Substitutions in a nanobody modelled against a polymer-forming cytoskeletal protein

Target, a polymer-forming cytoskeletal protein: MIRERQNDQGPGDAVISIIAPGMTVVGNCESDGTIRVEGSVSGSIKAGKAVVVGKKGLVSGEIFTQDAVISGRVEGSLLAASRLELKSTARIEGEVRTRRMQLEEGAVLNGTVEMGAEATKGTQPKEGASTLGRQPSSTKPSPEGTAT

Starting nanobody (numbered sequentially, as is the target): EVQLVESGGGLVQPGGSLRLSCAASGRTSSISNMAWFRQAPGQEREFVAGIIVKIGLILYADSVRGRFTNSRDNSKNTLYLQMNSLRAEDTAVYYCAAVVSSKLEFDSDPDFFDYWGQGTLVTVSS

Predicted structure:
Amino acid sequence: MIRERQNDQGPGDAVISIIAPGMTVVGNCESDGTIRVEGSVSGSIKAGKAVVVGKKGLVSGEIFTQDAVISGRVEGSLLAASRLELKSTARIEGEVRTRRMQLEEGAVLNGTVEMGAEATKGTQPKEGASTLGRQPSSTKPSPEGTAT
Amino acid sequence: EVQLVESGGGLVQPGGSLRLSCAASGRTSSISNMAWFRQAPGQEREFVAGIIVKIGLILYADSVRGRFTNSRDNSKNTLYLQMNSLRAEDTAVYYCAAVVSSKLEFDSDPDFFDYWGQGTLVTVSS
């Protein structure tokens, strides 16, 4: 029966695909392993294990993966079904869905974060994270305390 | 060392609103995360909304986004959940939860949270 998928055979526990600095991809990238972005992607990225966006990396569109480590920029939606790590240089605009997240001081997330098993079970990210664009926090919040 | 008391539950009609409160006492200055969970009969506890206290980051479950507003009054160590446009499927016991962590992190799994209140019942009749 088995003649099928044998993940335990192979040179590494992670196949890594790299979008090098200066490279631009317009379209979809898909891998069973890890995709590292040091250049630019406009479209979708689907990685079975992880997506790593380096400091100079830019993704405009959708990311679907289990683990994500973000040091660069993501504009659009990011689904990291297991874990999302935002490094101090990370800049995210849009919608994030994950079960667990960890941040370093300095990371910026402008948009919405949806958490929980149900948020990450669907494979369809919601487009249009509220496109508010502005943080109203430059003025003192109202006494009602509904800050976000 | 952290105690949580929820209040504000009750009976409300569909489309109505309700505001829940969770008062924290004890070693509240070390609380790193607070959250609301809910549990309907026969179901497991489900994440509703949360906050990473140090940076004020508010987090929501997809099912309540746009209808519920989570907020915290740091001076009173109280977490609030304003629930608008209530539906029958929002009927549940709502629990407040908290954890102490040295990291900037949040996990929506109930096992991440060490301290729990006793719950407050919200019934949306339809």
């Amino acid at each position: 029966m088995i003649r099928e998928r044998q993940n335990d055979q192979g040179p590494g526990d992670a196949v890594i695909s790299i979008i090098a600095p200066g490279m631009t991809v317009v379209g979809n990238c898909e891998s069973d392993g890890t995709i590292r972005v040091e250049g630019s992607v406009s479209g979708s990225i689907k990685a079975g294990k992880a997506v790593v966006v380096g400091k100079k990396g830019l993704v405009s569109g959708e990311i679907f993966t289990q683990d994500a480590v973000i040091s660069g920029r993501v504009e659009g939606s990011l689904l990291a079904a297991s874990r999302l790590e935002l490094k101090s240089t990370a800049r995210i605009e849009g919608e994030v869905r994950t079960r667990r997240m960890q941040l370093e001081e300095g990371a910026v997330l402008n948009g919405t974060v949806e958490m929980g098993a149900e948020a990450t079970k669907g494979t369809q990210p919601k487009e249009g994270a509220s496109t508010l664009g502005r943080q109203p926090s430059s003025t003192k919040p109202s006494p009602e305390g509904t800050a976000t | 060392e952290v105690q949580l008391v929820e209040s504000g539950g009750g009976l409300v009609q569909p489309g109505g609103s309700l505001r829940l409160s969770c008062a924290a006492s004890g070693r509240t200055s070390s609380i790193s995360n607070m959250a609301w969970f809910r549990q309907a009969p026969g179901q497991e506890r489900e994440f509703v909304a949360g906050i990473i206290v140090k940076i004020g980051l508010i987090l929501y479950a997809d099912s309540v986004r746009g209808r519920f507003t989570n907020s915290r009054d740091n001076s009173k160590n109280t977490l609030y959940l304003q629930m608008n446009s209530l539906r029958a499927e929002d009927t549940a016991v709502y629990y407040c939860a908290a954890v102490v962590s040295s990291k900037l992190e949040f996990d929506s799994d109930p096992d991440f949270f060490d301290y729990w209140g006793q719950g407050t019942l919200v019934t949306v009749s339809s």

All structures and rankings here come from computation, and none reflects a measured affinity.

Variant 1. Changing phenylalanine 106 to tyrosine in CDR3 gave a design that ranked lower than the starting nanobody, the initial reference. Phe106 had formed a main-chain hydrogen bond with target Met101 and packed against target Met115. Tyrosine kept the bond but lost the packing as the pose shifted, suggesting that its hydroxyl was poorly accommodated at this nonpolar site.

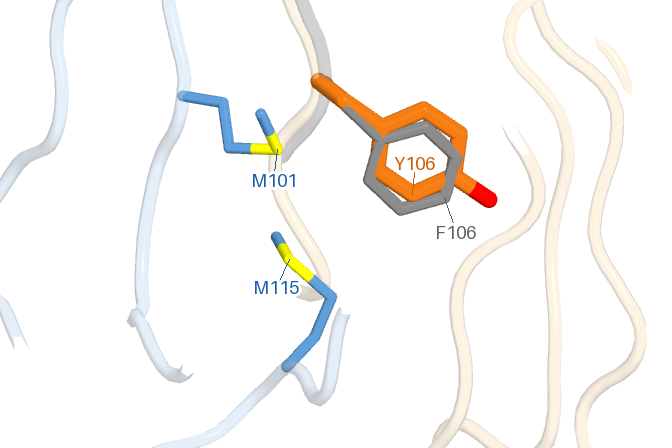
Phenylalanine 106 to tyrosine near target Met101 and Met115, with the old side chain in gray, the new one in orange and target residues in blue. Here and below, any dashes link polar atoms that lie close in one sampled model; the discussion ignores those that don't recur across predictions.

Variant 2. Glycine 56 to proline and leucine 59 to phenylalanine in CDR2, with lysine 103 to threonine in CDR3, scored far below the reference. The binder moved, and Phe59 reached target Met101 in addition to Val113 and Met115. Thr103 lost the lysine's marginal contact with target Gln102, while position 56 had no consistent contact either way. Proline may have strained the loop, but the three effects could not be separated.

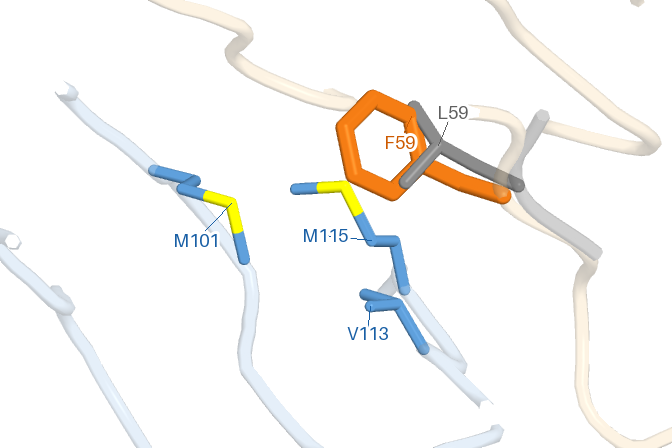
Leucine 59 to phenylalanine, with target Met101, Val113 and Met115.

Variant 3. With leucine 104 to glycine in CDR3, the design ranked much lower. The main-chain hydrogen bond to target Leu103 survived, but the packing against target Leu103 and Glu105 disappeared. In the altered pose, binder Lys103 gained a hydrogen bond to target Gln102, binder Glu105 stopped packing on that residue, and binder Asp62 approached the similarly charged target Glu118. The leucine probably both buried nonpolar surface and steadied the paired backbone, which flexible glycine could not do.

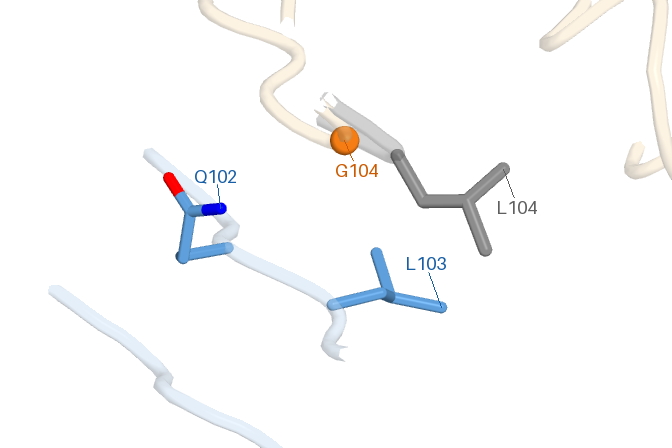
Leucine 104 to glycine, with target Gln102 and Leu103.

Variant 4. Leucine 59 to isoleucine in CDR2 ranked higher and became the reference. Both isomers packed against target Val113 and Met115. As the binder resettled, its Leu57 gained contact with Val113, its Asp62 packed on target Glu118 instead of Glu114, and its Ser108 lost a hydrogen bond to target Gly116. Isoleucine favors extended backbones and may have supported the neighboring binder Tyr60, which paired with the main chain of Val113 and Met115.

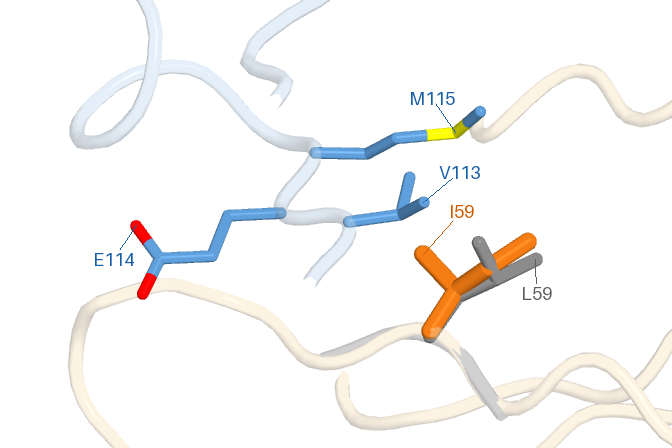
Leucine 59 to isoleucine, with target Val113, Glu114 and Met115.

Variant 5. Isoleucine 58 to glutamine, isoleucine 59 to asparagine and leucine 104 to phenylalanine together scored far below the reference. The complex could not be modelled reliably. Previously, Ile58 had grazed target Val113, Ile59 had packed on Val113 and Met115, and Leu104 had rested against target Leu103 and Glu105. Polar groups in CDR2 or extra bulk in CDR3 could each have disturbed these contacts.

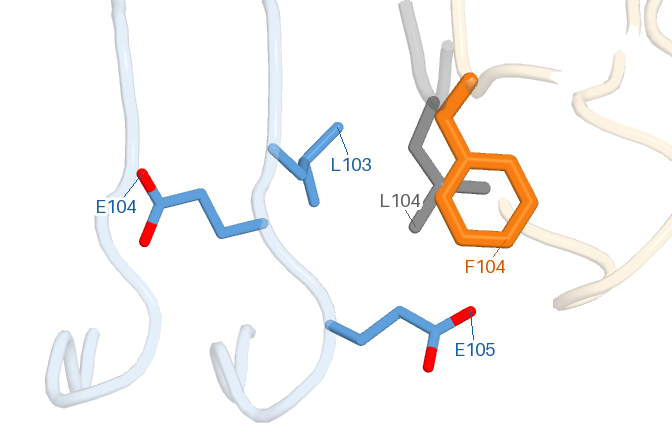
Leucine 104 to phenylalanine, overlaid on the earlier pose beside target Leu103, Glu104 and Glu105.

Variant 6. The design carrying aspartate 107 to tryptophan in CDR3 ranked much lower. Tryptophan packed against target Arg100 as aspartate had, but the pose changed and brought binder Arg65 near another positive charge, target Arg97. The bulky indole may have displaced the loop. Lost charge was a less sufficient explanation, since the starting design's salt bridge from Asp107 to Arg100 was no longer evident in the reference.

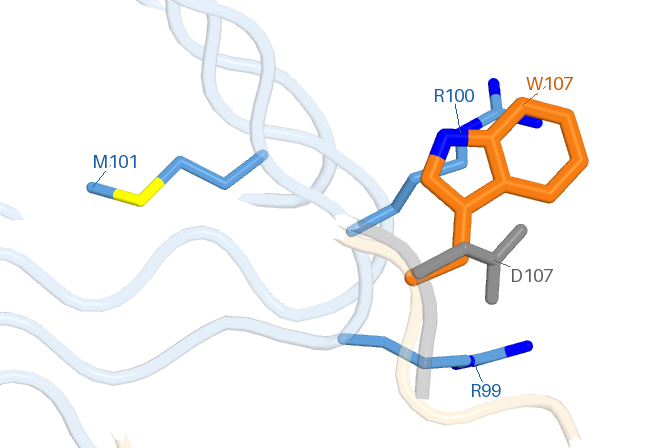
Aspartate 107 to tryptophan, with target Arg99, Arg100 and Met101.

Variant 7. Serine 108 to threonine, also in CDR3, scored well below the reference. Serine had hydrogen-bonded to the backbone of target Arg99 through both its main chain and its hydroxyl. Threonine lost both bonds in a shifted pose, keeping only the packing on target Met115. Its added methyl, branching next to the backbone, probably prevented the close approach those bonds required.

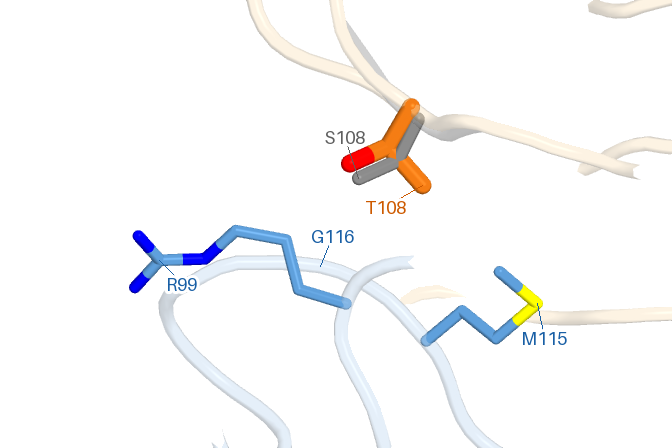
Serine 108 to threonine, with target Arg99, Met115 and Gly116.

Variant 8. Three CDR3 substitutions, lysine 103 to leucine, aspartate 107 to serine and serine 108 to aspartate, ranked higher and were carried forward together. Asp108 kept the main-chain bond to target Arg99 and added a salt bridge with its side chain. It also hydrogen-bonded to the backbone of target Gly116 and packed against Arg99, Met115 and Gly116. Ser107 still packed on target Arg100 and now supplied a side-chain bond to the Arg99 backbone, while Leu103 only brushed target Gln102.

The accompanying movement separated binder Leu57 from target Met101 and binder Asp62 from target Glu118. The richer polar network around Arg99 was a plausible source of the gain, although no substitution was isolated.

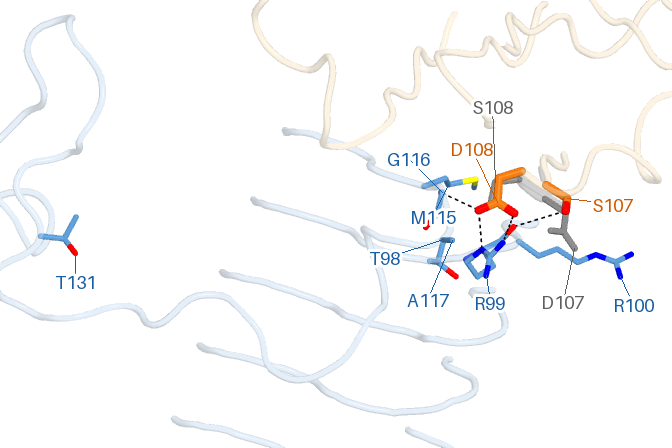
Serine 108 to aspartate and aspartate 107 to serine, with target residues including Arg99, Arg100, Met115 and Gly116.

Variant 9. Combining isoleucine 55 to valine, leucine 57 to isoleucine and isoleucine 59 to leucine in CDR2 placed the design far below the reference. Position 55 remained at the fringe of target Leu103. Ile57 made only glancing contacts with target Leu103, Leu109 and Val113, whereas leucine had packed on Val113. Leu59 retained target Val113 and Met115 but not Glu114, and the repositioned binder lost the salt bridge from its Asp62 to target Arg97. All three residues stayed hydrophobic, so shape probably mattered, though their individual contributions were unresolved.

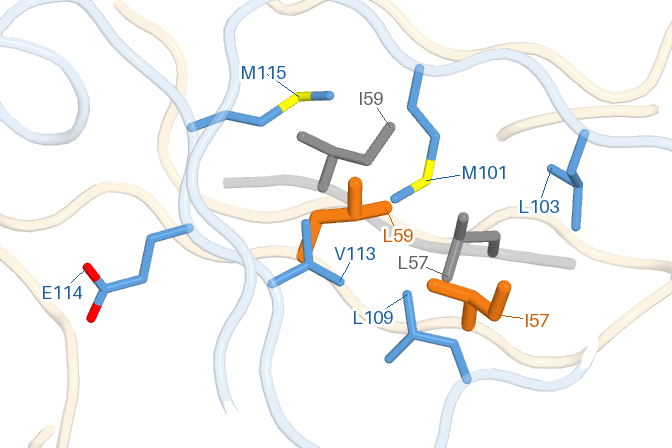
Isoleucine 59 to leucine and leucine 57 to isoleucine, with target Met101, Leu103, Leu109, Val113, Glu114 and Met115.

Variant 10. Aspartate 114 to alanine in CDR3 ranked about level with the reference and was not retained. Neither residue made a lasting contact with the target, consistent with a position whose charge contributed little to the interface.

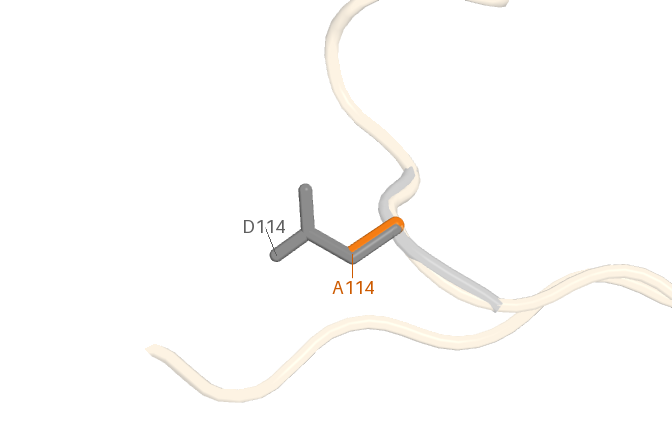
Aspartate 114 to alanine, with no target residue near enough to be drawn.

Variant 11. Aspartate 108 to phenylalanine scored far below the reference. No dependable pose was obtained. A phenyl ring could replace neither the salt bridge to target Arg99 nor the hydrogen bond to target Gly116, and it was probably too large for the space between them.

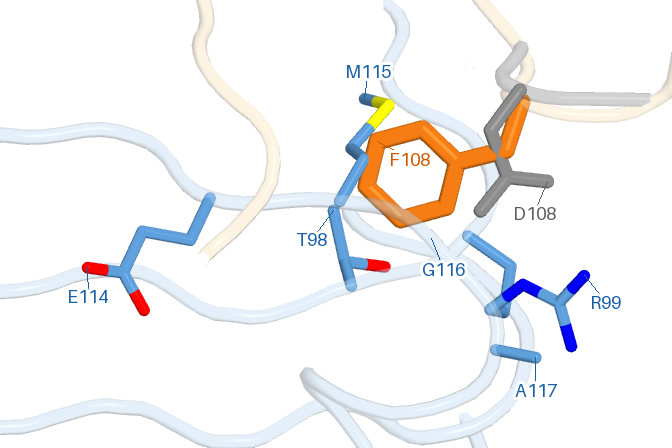
Aspartate 108 to phenylalanine, overlaid on the earlier pose among target Thr98, Arg99, Met115 and Gly116.

Variant 12. A much lower rank followed from aspartate 108 to valine. Only the packing on target Met115 remained at this position, and even the main-chain bond to target Arg99 was gone. The pose shift also separated binder Ile59 from target Glu114 and binder Asp62 from target Arg97. The resemblance to threonine suggested that branching at the first side-chain carbon was unsuitable here, whatever the polarity.

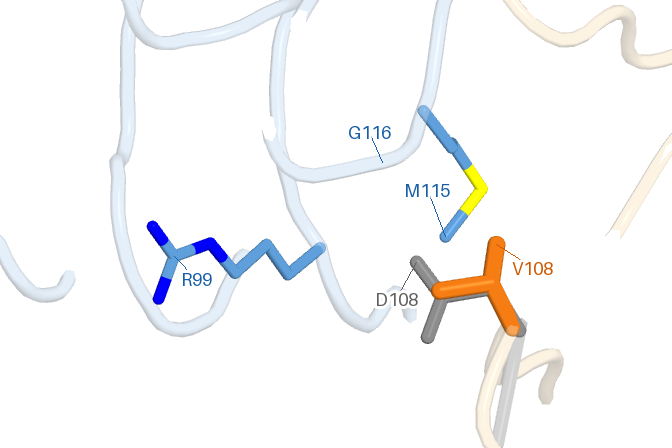
Aspartate 108 to valine, with target Arg99, Met115 and Gly116.

Variant 13. When aspartate 108 was changed to tyrosine, the design ranked far lower. As with phenylalanine, the binder's placement was too uncertain to assign contacts. A hydroxyl at the far end of a ring was presumably no substitute for a compact carboxylate beside target Arg99 and Gly116.

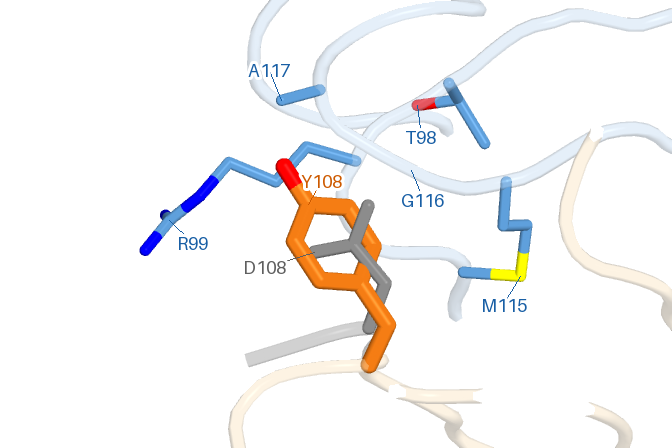
Aspartate 108 to tyrosine, with target Thr98, Arg99, Met115, Gly116 and Ala117.

Variant 14. Isoleucine 58 to phenylalanine in CDR2 left the ranking essentially unchanged, and isoleucine was kept. Although the pose moved, both residues made only slight contact with target Val113. This side chain probably pointed away from the surface engaged by binder positions 57 and 59, leaving room for a ring.

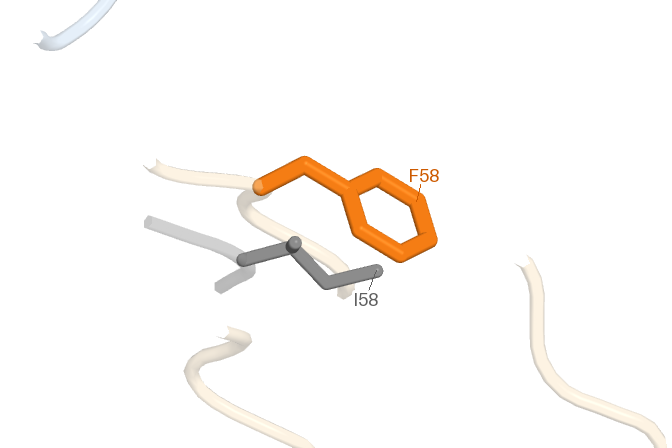
Isoleucine 58 to phenylalanine, with no target residue within drawing range.

Variant 15. Asparagine 33 to alanine in CDR1 scored above the reference and replaced it. Position 33 had no persistent target contact before or after. Elsewhere, binder Leu57 regained its packing on target Met101, while binder Asp62 lost its salt bridge with target Arg97. The smaller side chain may have let neighboring loops settle differently, but the contacts did not establish a cause.

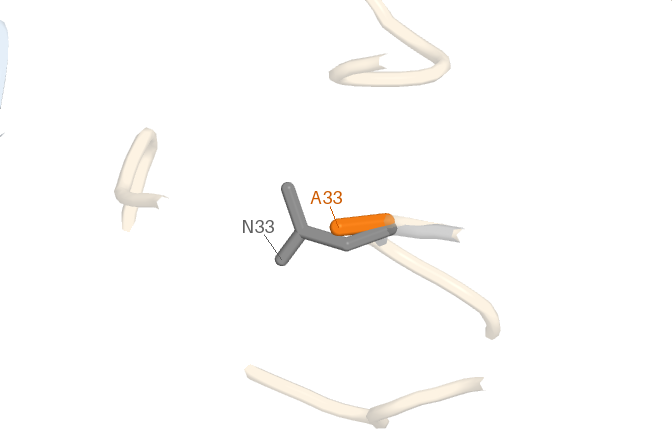
Asparagine 33 to alanine, with no target residue close enough to appear.

Variant 16. Leucine 57 to arginine in CDR2, with aspartate 109 to glycine and proline 110 to isoleucine in CDR3, ranked far lower. The prediction gave no reliable arrangement of the complex. Arginine introduced a charge where leucine had packed on target Met101 and Val113. Asp109 and Pro110 had made no steady contacts but may have shaped the loop beside Asp108, so the decline could not be assigned to one substitution.

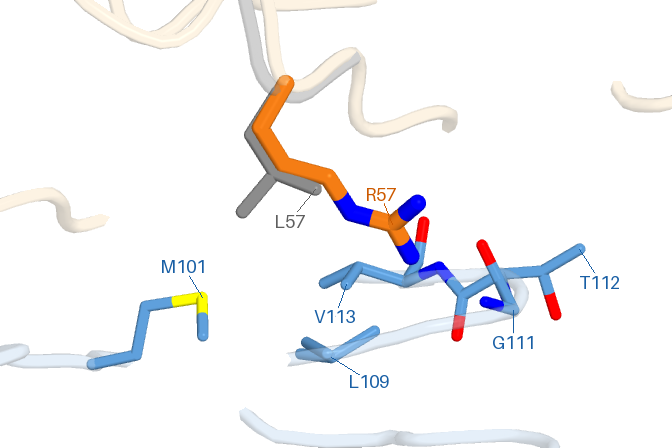
Leucine 57 to arginine, overlaid on the earlier pose near target Met101, Leu109, Gly111, Thr112 and Val113.

Variant 15 was the best design overall, ranking far above the starting nanobody with a confidently predicted interface. It carried asparagine 33 to alanine, leucine 59 to isoleucine, lysine 103 to leucine, aspartate 107 to serine and serine 108 to aspartate.

Final sequence: EVQLVESGGGLVQPGGSLRLSCAASGRTSSISAMAWFRQAPGQEREFVAGIIVKIGLIIYADSVRGRFTNSRDNSKNTLYLQMNSLRAEDTAVYYCAAVVSSLLEFSDDPDFFDYWGQGTLVTVSS

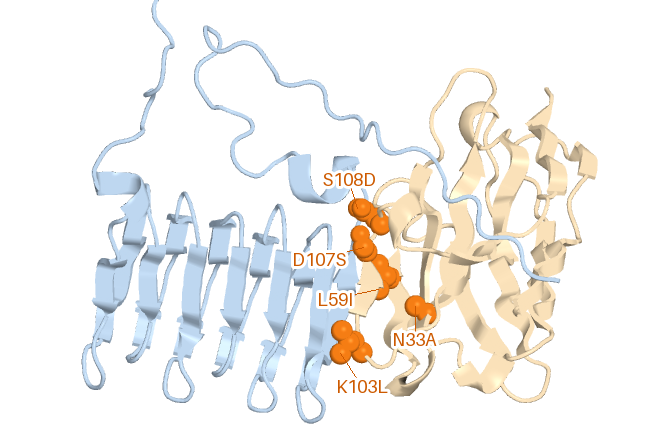
The final complex, with the target in pale blue, the binder in pale orange and side chains differing from the start as orange spheres.

For this target, the predictions favored main-chain pairing along two segments, with closely fitted hydrophobic side chains between them. Binder positions 104, 106 and 108 paired with target Leu103, Met101 and Arg99, and framework Tyr60 paired with target Val113 and Met115. Binder Phe47, Leu57, Ile59 and Phe106 covered the patch formed by target Met101, Val113 and Met115. Isoleucine was preferred over leucine at 59, phenylalanine over tyrosine at 106, and leucine over glycine at 104.

Near target Arg99 and Gly116, the predictions favored small polar residues without a branch next to the backbone, best represented by Ser107 with Asp108. Salt bridges from binder Lys54 to target Glu105 and from binder Arg65 to target Glu114 were also present, though neither was probed by substitution. Away from the main contacts, alanine was favored at binder position 33, and positions 58 and 114 each tolerated a change. The substitutions to avoid were threonine, valine or aromatic rings at 108 and tryptophan at 107, along with, more tentatively, polar or charged residues at 57 and 59.